# Side-chain choices in a minibinder for S-adenosylmethionine decarboxylase proenzyme

This site on S-adenosylmethionine decarboxylase proenzyme posed a mixed chemical problem. Hydrophobic side chains from a helix and a neighbouring strand lay among lysines, an arginine and exposed backbone groups, so a binder had to cover a greasy patch while accommodating its polar surroundings. All structures and binding outcomes here were computed, not measured.

Target sequence: MGIHIIAEFLGVSPEKISKVEKLREILDRVVAKSNLHVISSSFHQFEPYGVSAVYLLSESHLSIHTWPEHSYAALDIFTCGKNGPAFKAFKLLVEELQPKTVKKKVIRREFLERKSGN

Starting minibinder: GSYELPNLSDEERLELALAEFMNWISDNPGASIAEARAKYAELLRAFEKVDPNSPEYKEYDGFMKETLAEFIRRNQ

The two are predicted to dock like this:
């Protein structure tokens, strides 16, 4: 079973989400502390501000897109198998980014219906 | 199908309870603290058959408590 957390963070300080350098520091801490296994990451700096970032994880991904001019970030965390790391990463993102408001949805992902029985 | 309950592990049951609580909070932004405590208590039933000393119990119990605490902080 997979878990997909989709979230919008409102009222985030622009300084935390304007430039790749700062956001990378934050995201690297989050993924390390969450026990997520990172295969690779990719970052894009928008001008004059804003970042798109994607972390390819061994069984999933984490992505974030920021609009500092609106104090806003949209993010998603998708994990399969052991999904505790997704919830921990979400918690740590809230702690690091300190949004005033968090809108979120947690979606369960089942690729194939499991057989009943023991 | 939907009429067939999957044989969920203990961790999957706790995970679903947490997901439901997080979604309930998002779907009920005007809920009172009392309503949130009631929903929390309802969802703790998923924990009843899980060993309270297991790593998954401790992890998801922590997530449940943190989720309620954050709701309380934002709604006081």
């Amino acid at each position: 079973m997979g878990i997909h957390i989709i979230a919008e963070f409102l009222g985030v300080s622009p300084e935390k989400i304007s430039k790749v350098e700062k956001l990378r520091e934050i995201l690297d801490r989050v993924v390390a502390k969450s026990n997520l296994h990172v295969i690779s990451s990719s970052f894009h700096q928008f001008e004059p501000y804003g970042v798109s970032a994607v972390y390819l994880l061994s069984e999933s991904h984490l992505s974030i897109h920021t609009w500092p001019e609106h104090s806003y970030a949209a993010l998603d965390i998708f994990t399969c198998g052991k999904n505790g790391p997704a919830f921990k990463a979400f918690k740590l993102l809230v702690e690091e980014l300190q949004p005033k408001t968090v809108k979120k949805k947690v979606i369960r992902r089942e690729f194939l219906e499991r057989k009943s029985g023991n | 199908g939907s009429y067939e309950l999957p044989n969920l592990s203990d961790e999957e049951r706790l995970e679903l309870a947490l997901a439901e609580f997080m979604n309930w909070i998002s779907d009920n932004p005007g809920a009172s603290i009392a309503e949130a405590r009631a929903k929390y208590a309802e969802l703790l039933r998923a924990f009843e058959k899980v060993d309270p000393n297991s790593p998954e119990y401790k992890e998801y119990d922590g997530f449940m408590k943190e989720t309620l605490a954050e709701f309380i902080r934002r709604n006081q």

The 76-residue binder met the target with its first and third helices. Each trial mutated the working design, meaning the best design up to that point, and was compared with it.

Trial 1. With L to M at position 8, the variant was predicted to bind about as well as the starting design. This loop leucine had no steady target contact, and methionine only grazed target R108, while binder L16 lost its contact with target M1. The mutation was not kept.

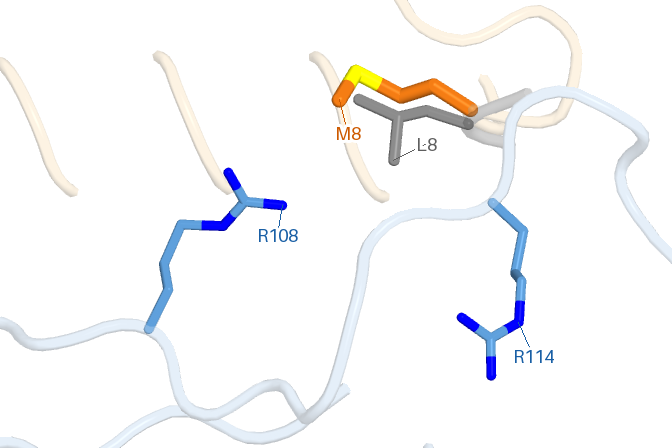
L to M at position 8 near target R108 and R114, with the old side chain gray, the new one orange and target residues blue. The close-ups each come from a single predicted structure, whose polar contacts are dashed; the description keeps to bonds found in a majority of the models.

Trial 2. L to A at position 16 and I to T at position 25 gave better predicted binding than the working design. Both lay in the first helix. Alanine gave up target M1 but still rested against target R108, which binder A19 now reached too. Threonine formed a hydrogen bond to target K104, which isoleucine had only brushed. That polar pairing may have helped offset the loss of a salt bridge and two backbone hydrogen bonds elsewhere, though neither mutation was tested alone. Both were carried forward.

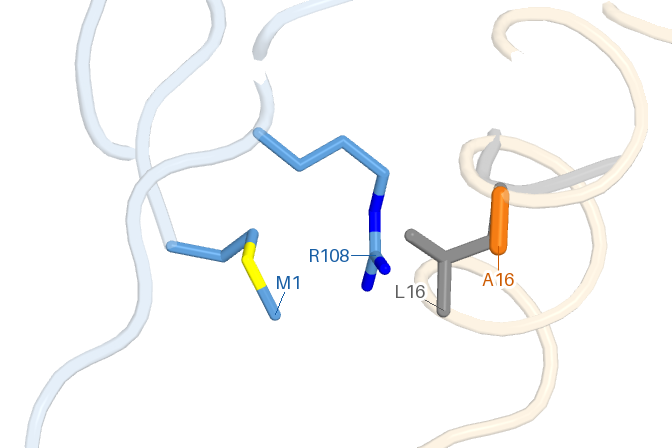
L to A at position 16, with target M1 and R108.

Trial 3. After L to F at position 5 and F to G at position 63, predicted affinity was far lower, and no reliable complex emerged. Loop residue L5 had made no steady contact, whereas F63, in the binder's third helix, had covered target G84, F87 and K88. Replacing that ring with flexible glycine was the likelier cause.

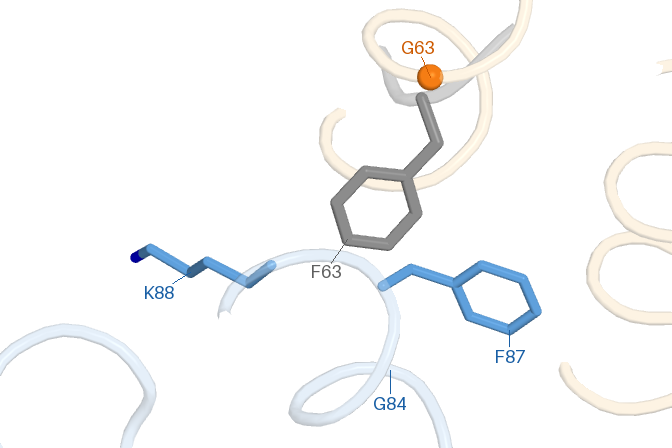
F to G at position 63, with target G84, F87 and K88.

Trial 4. The variant with S to A at position 26 and E to A at position 66 was predicted to be a weaker binder than the working design. The alanines still touched target K104 and K91, respectively. However, serine's hydrogen bond to the K104 backbone disappeared, as did the negative charge beside K91, and either loss could have mattered.

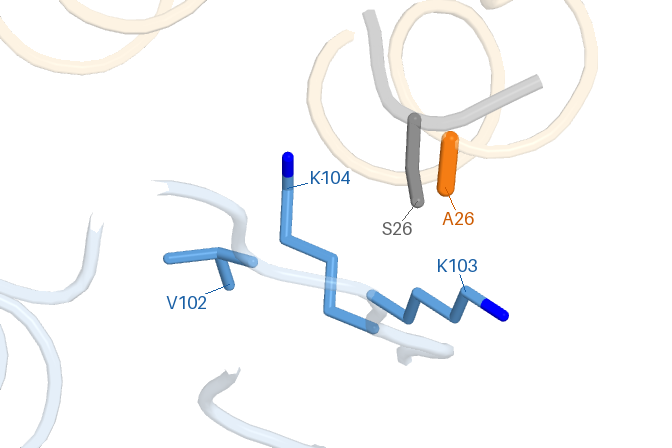
S to A at position 26, with target V102, K103 and K104.

Trial 5. N to D at position 23 was estimated to diminish binding greatly, leaving the binder's placement uncertain. This first-helix asparagine had lain against target K105 and V106 and hydrogen-bonded to the V106 backbone. Aspartate has a similar shape but lacks the amide's donor group, so it probably could not satisfy a backbone carbonyl.

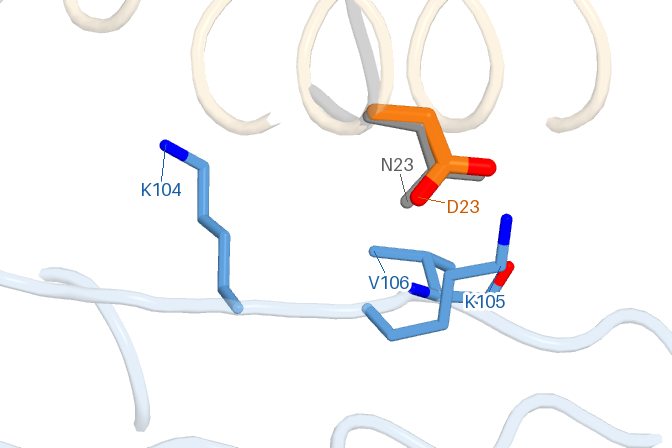
N to D at position 23, laid onto the earlier design's pose beside target K104, K105 and V106.

Trial 6. With E to Q at position 15 and E to K at position 66, the variant was predicted to bind far worse, and it could not be placed with confidence. E15, in the binder's first helix, had hydrogen-bonded to target N83, and binder E66 had touched target K91. Both mutations made the binder more positive, plausibly a poor match for this basic surface.

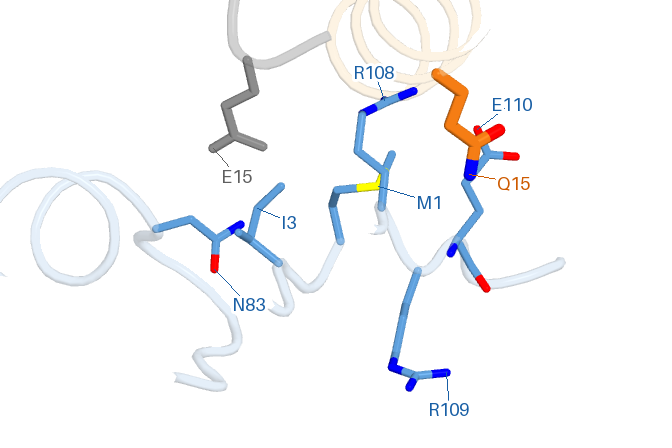
E to Q at position 15, laid onto the earlier design's pose near target I3, N83 and R108.

Trial 7. E to H at position 4 and Y to Q at position 60 came out worse than the working design in the prediction. The loop glutamate had rested on target K115, which histidine scarcely reached. In the third helix, tyrosine had packed against target F87, whereas glutamine only skimmed it and G84. Either loosened contact might have been responsible.

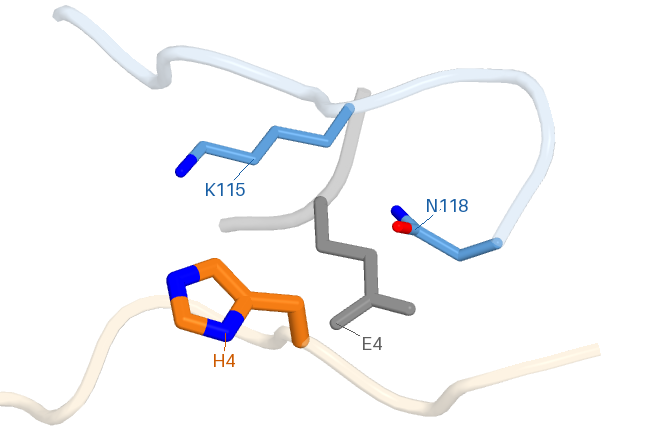
E to H at position 4 near target K115 and N118, with the old binder laid onto the new pose.

Trial 8. After S to V at position 26 and E to H at position 66, computed affinity was far lower, with no dependable binding arrangement. Valine lacked the hydroxyl that had suited the target K104 backbone and added branched bulk, while histidine removed the acid beside target K91. Their effects could not be separated.

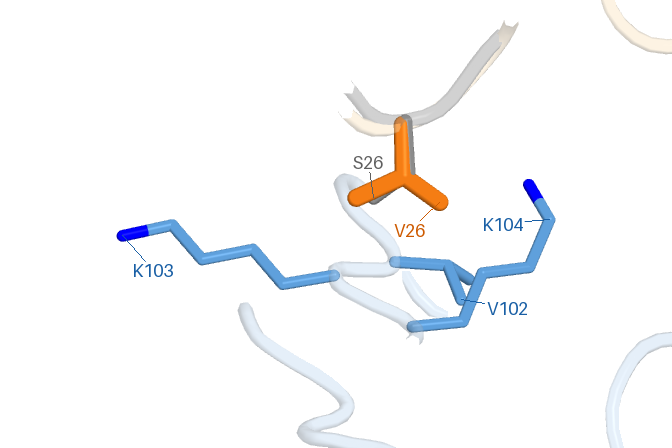
S to V at position 26, laid onto the earlier design's pose beside target V102, K103 and K104.

Trial 9. Combining L to Y at position 5 with N to D at position 23 gave a variant expected to be the weaker binder. Position 5 still had no steady contact. The binder adopted a different pose, in which D23 touched target K82 and hydrogen-bonded to target N83 instead of V106. This again suggested that asparagine helped align the helix with the target strand.

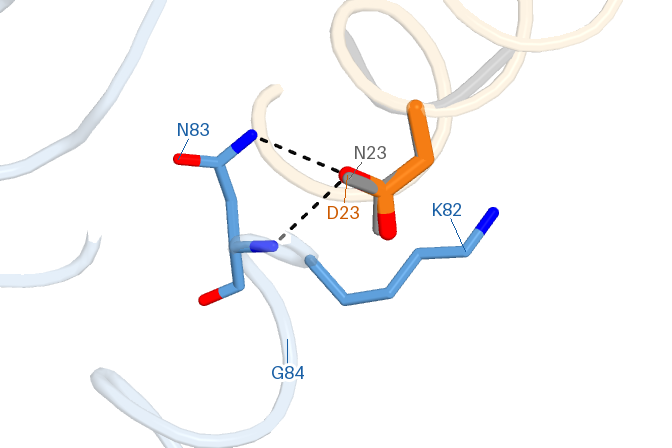
N to D at position 23 near target K82, N83 and G84, with the old binder laid onto the new pose.

Trial 10. L to E at position 8 and E to R at position 15 sharply diminished modelled binding, and no trustworthy pose was found. Binder L8 had lacked a steady partner, but E15 had hydrogen-bonded to target N83. Placing a positive charge at position 15, near target R108, was the more plausible problem.

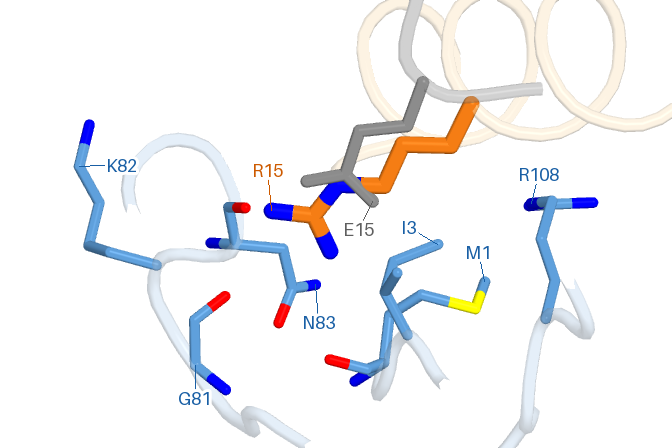
E to R at position 15, laid onto the earlier design's pose near target K82, N83 and R108.

Trial 11. With L to M at position 8 and E to D at position 70, the variant was predicted to bind better than the working design. Methionine again grazed target R108, while the shorter acid in the third helix gave up a faint contact with target V94. Binder R74 regained a hydrogen bond to the target K100 backbone. Methionine alone had been neutral in the starting design, hinting at a role for aspartate, but the background had since changed. Both mutations were kept.

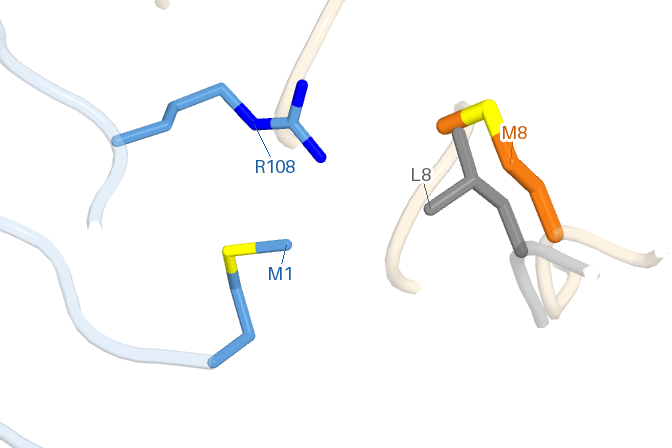
L to M at position 8, with target M1 and R108.

Trial 12. L to I at position 18 gave far worse predicted binding than the new working design. Both first-helix side chains packed against target F87, but contacts along the third helix rearranged. Binder F63 traded target K88 for K91, binder E66 lost a salt bridge to K91, and binder R74 lost its bond to target K100. Branching closer to the backbone may have altered how the helices sat around F87.

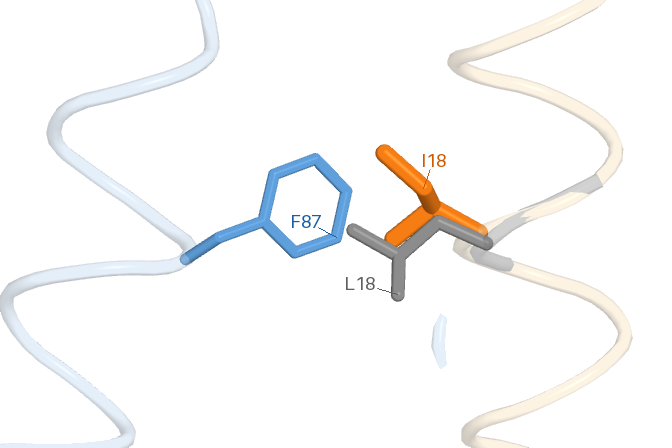
L to I at position 18, with target F87.

Trial 13. After A to G at position 16 and F to M at position 63, modelled affinity was far lower. Glycine hardly reached target R108, and methionine retained target F87 but lost G84 and K88. Binder E66 also lost its salt bridge. Thinner packing and a less stable first helix were both possible explanations.

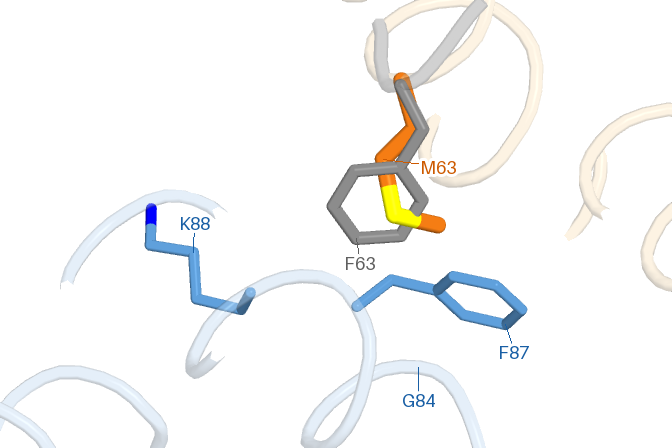
F to M at position 63, with target G84, F87 and K88.

Trial 14. The variant with S to T at position 32 was predicted to be a stronger binder than the working design. Neither residue made steady contact with the target from this loop, so the contacts did not explain the gain. The mutation was carried forward.

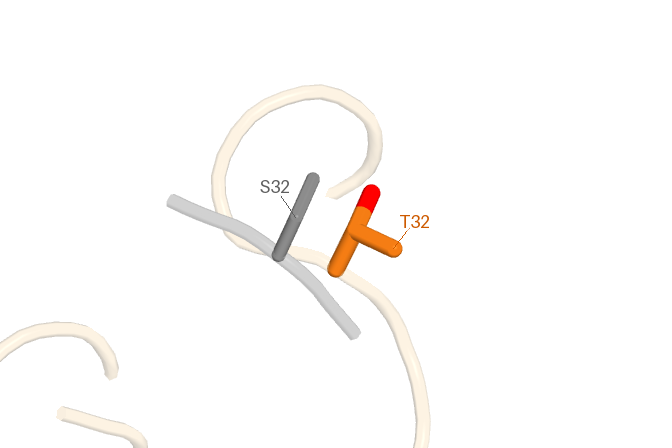
S to T at position 32, with no target residue close enough to be drawn.

Trial 15. S to Y at position 2 and E to W at position 15 were estimated to diminish binding greatly. The loop tyrosine gained a contact with target R108. Tryptophan kept glutamate's packing against target I3, N83 and F87 and added M1 and R108. However, it lost the hydrogen bond to N83 and the salt bridge that glutamate by then made with R108. Extra packing apparently could not replace those polar interactions, although tyrosine may have shared the blame.

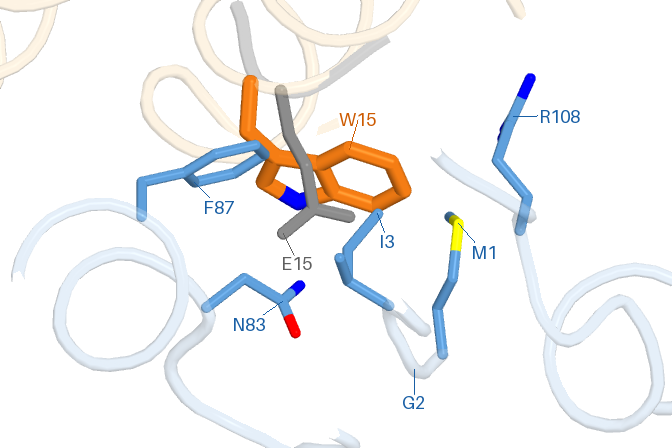
E to W at position 15, with target M1, I3, N83, F87 and R108.

Trial 16. With L to G at position 43, the variant was predicted to bind about as well as the working design. This second-helix position had no steady target contact before or after, which probably explained its tolerance. Leucine was retained.

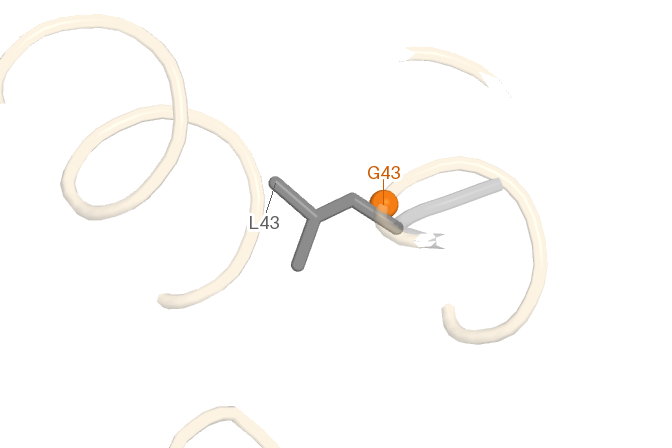
L to G at position 43, with no target residue near enough to show.

Trial 17. E to P at position 15 fared far worse in the prediction. Of glutamate's contacts with target I3, N83, F87 and R108, only a light touch on F87 survived, and the pose shifted. Besides removing the acid, proline may have distorted the first helix, since it cannot donate a backbone hydrogen bond.

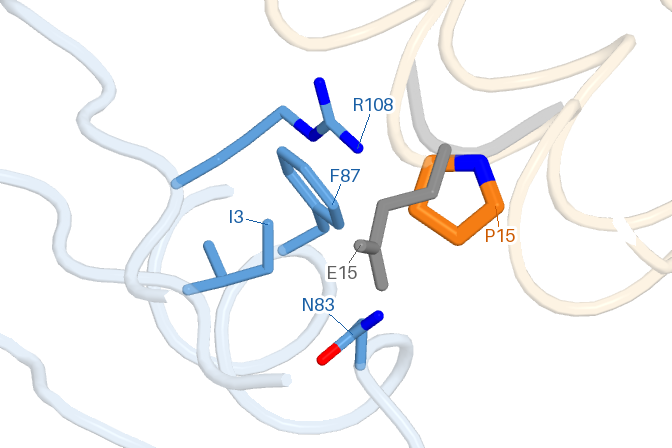
E to P at position 15, with target I3, N83, F87 and R108.

Trial 18. After E to A at position 15 and F to I at position 63, expected affinity was far lower, and no convincing complex was obtained. Alanine could not reproduce the polar bonds to target N83 and R108, and isoleucine lacked the flat ring that had covered target G84, F87 and K88. Both contacting helices may have lost their grip.

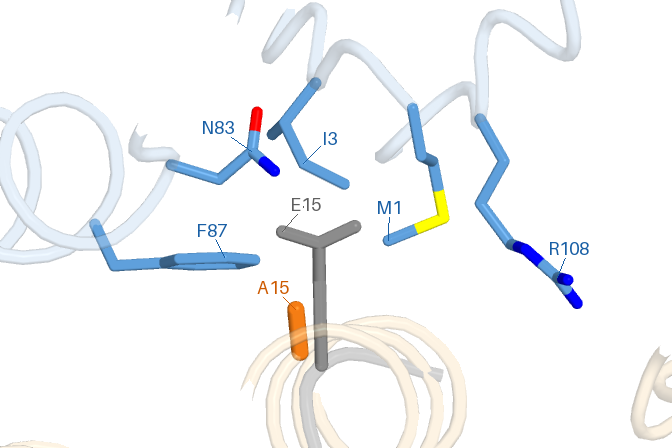
E to A at position 15, with target M1, I3, N83, F87 and R108.

Trial 19. The variant with S to W at position 26 was predicted to be by far the weaker binder, with no reliable pose. Serine had sat against target K104 and bonded to its backbone. Tryptophan probably could neither fit so close to the strand nor reproduce that bond.

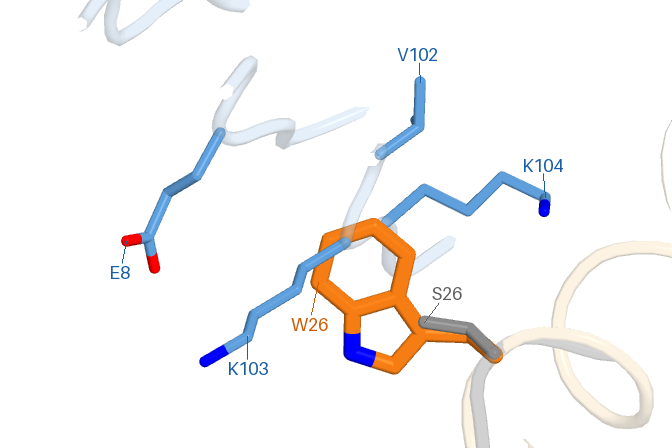
S to W at position 26, laid onto the earlier design's pose near target V102, K103 and K104.

The best design overall came from trial 14 and was predicted to bind far better than the start. It carried L to M at position 8, L to A at position 16, I to T at position 25, S to T at position 32 and E to D at position 70.

Final sequence: GSYELPNMSDEERLEAALAEFMNWTSDNPGATIAEARAKYAELLRAFEKVDPNSPEYKEYDGFMKETLADFIRRNQ

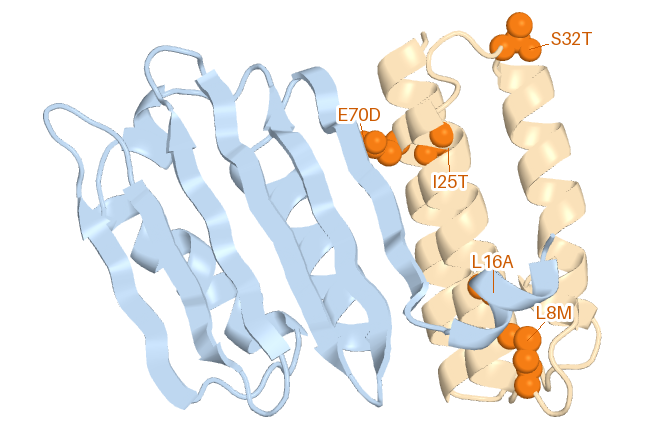
The whole final complex, with the target pale blue, the binder pale orange and side chains that differ from the start as orange spheres.

The predictions favored a hydrophobic centre in which binder L18, M22, Y60 and F63 surrounded target F87. Shape mattered at position 18, where even isoleucine was costly. Aromatic rings appeared preferable at positions 60 and 63, although those were changed only alongside other mutations, and M22 was never varied.

Along the target strand, the predictions favored compact side chains: alanines at binder positions 16 and 19 near target R108, asparagine at 23 for the target V106 backbone, and threonine at 25 and serine at 26 for target K104. At the rim, they favored glutamates at binder positions 15 and 66, facing target R108 and K91, though mostly on evidence from paired mutations. Binder R74 added bonds to the backbone of target P99 and K100. The changes to avoid were removing those acids, placing aspartate at 23 or bulk at 26, and putting glycine or proline into the contacting helices.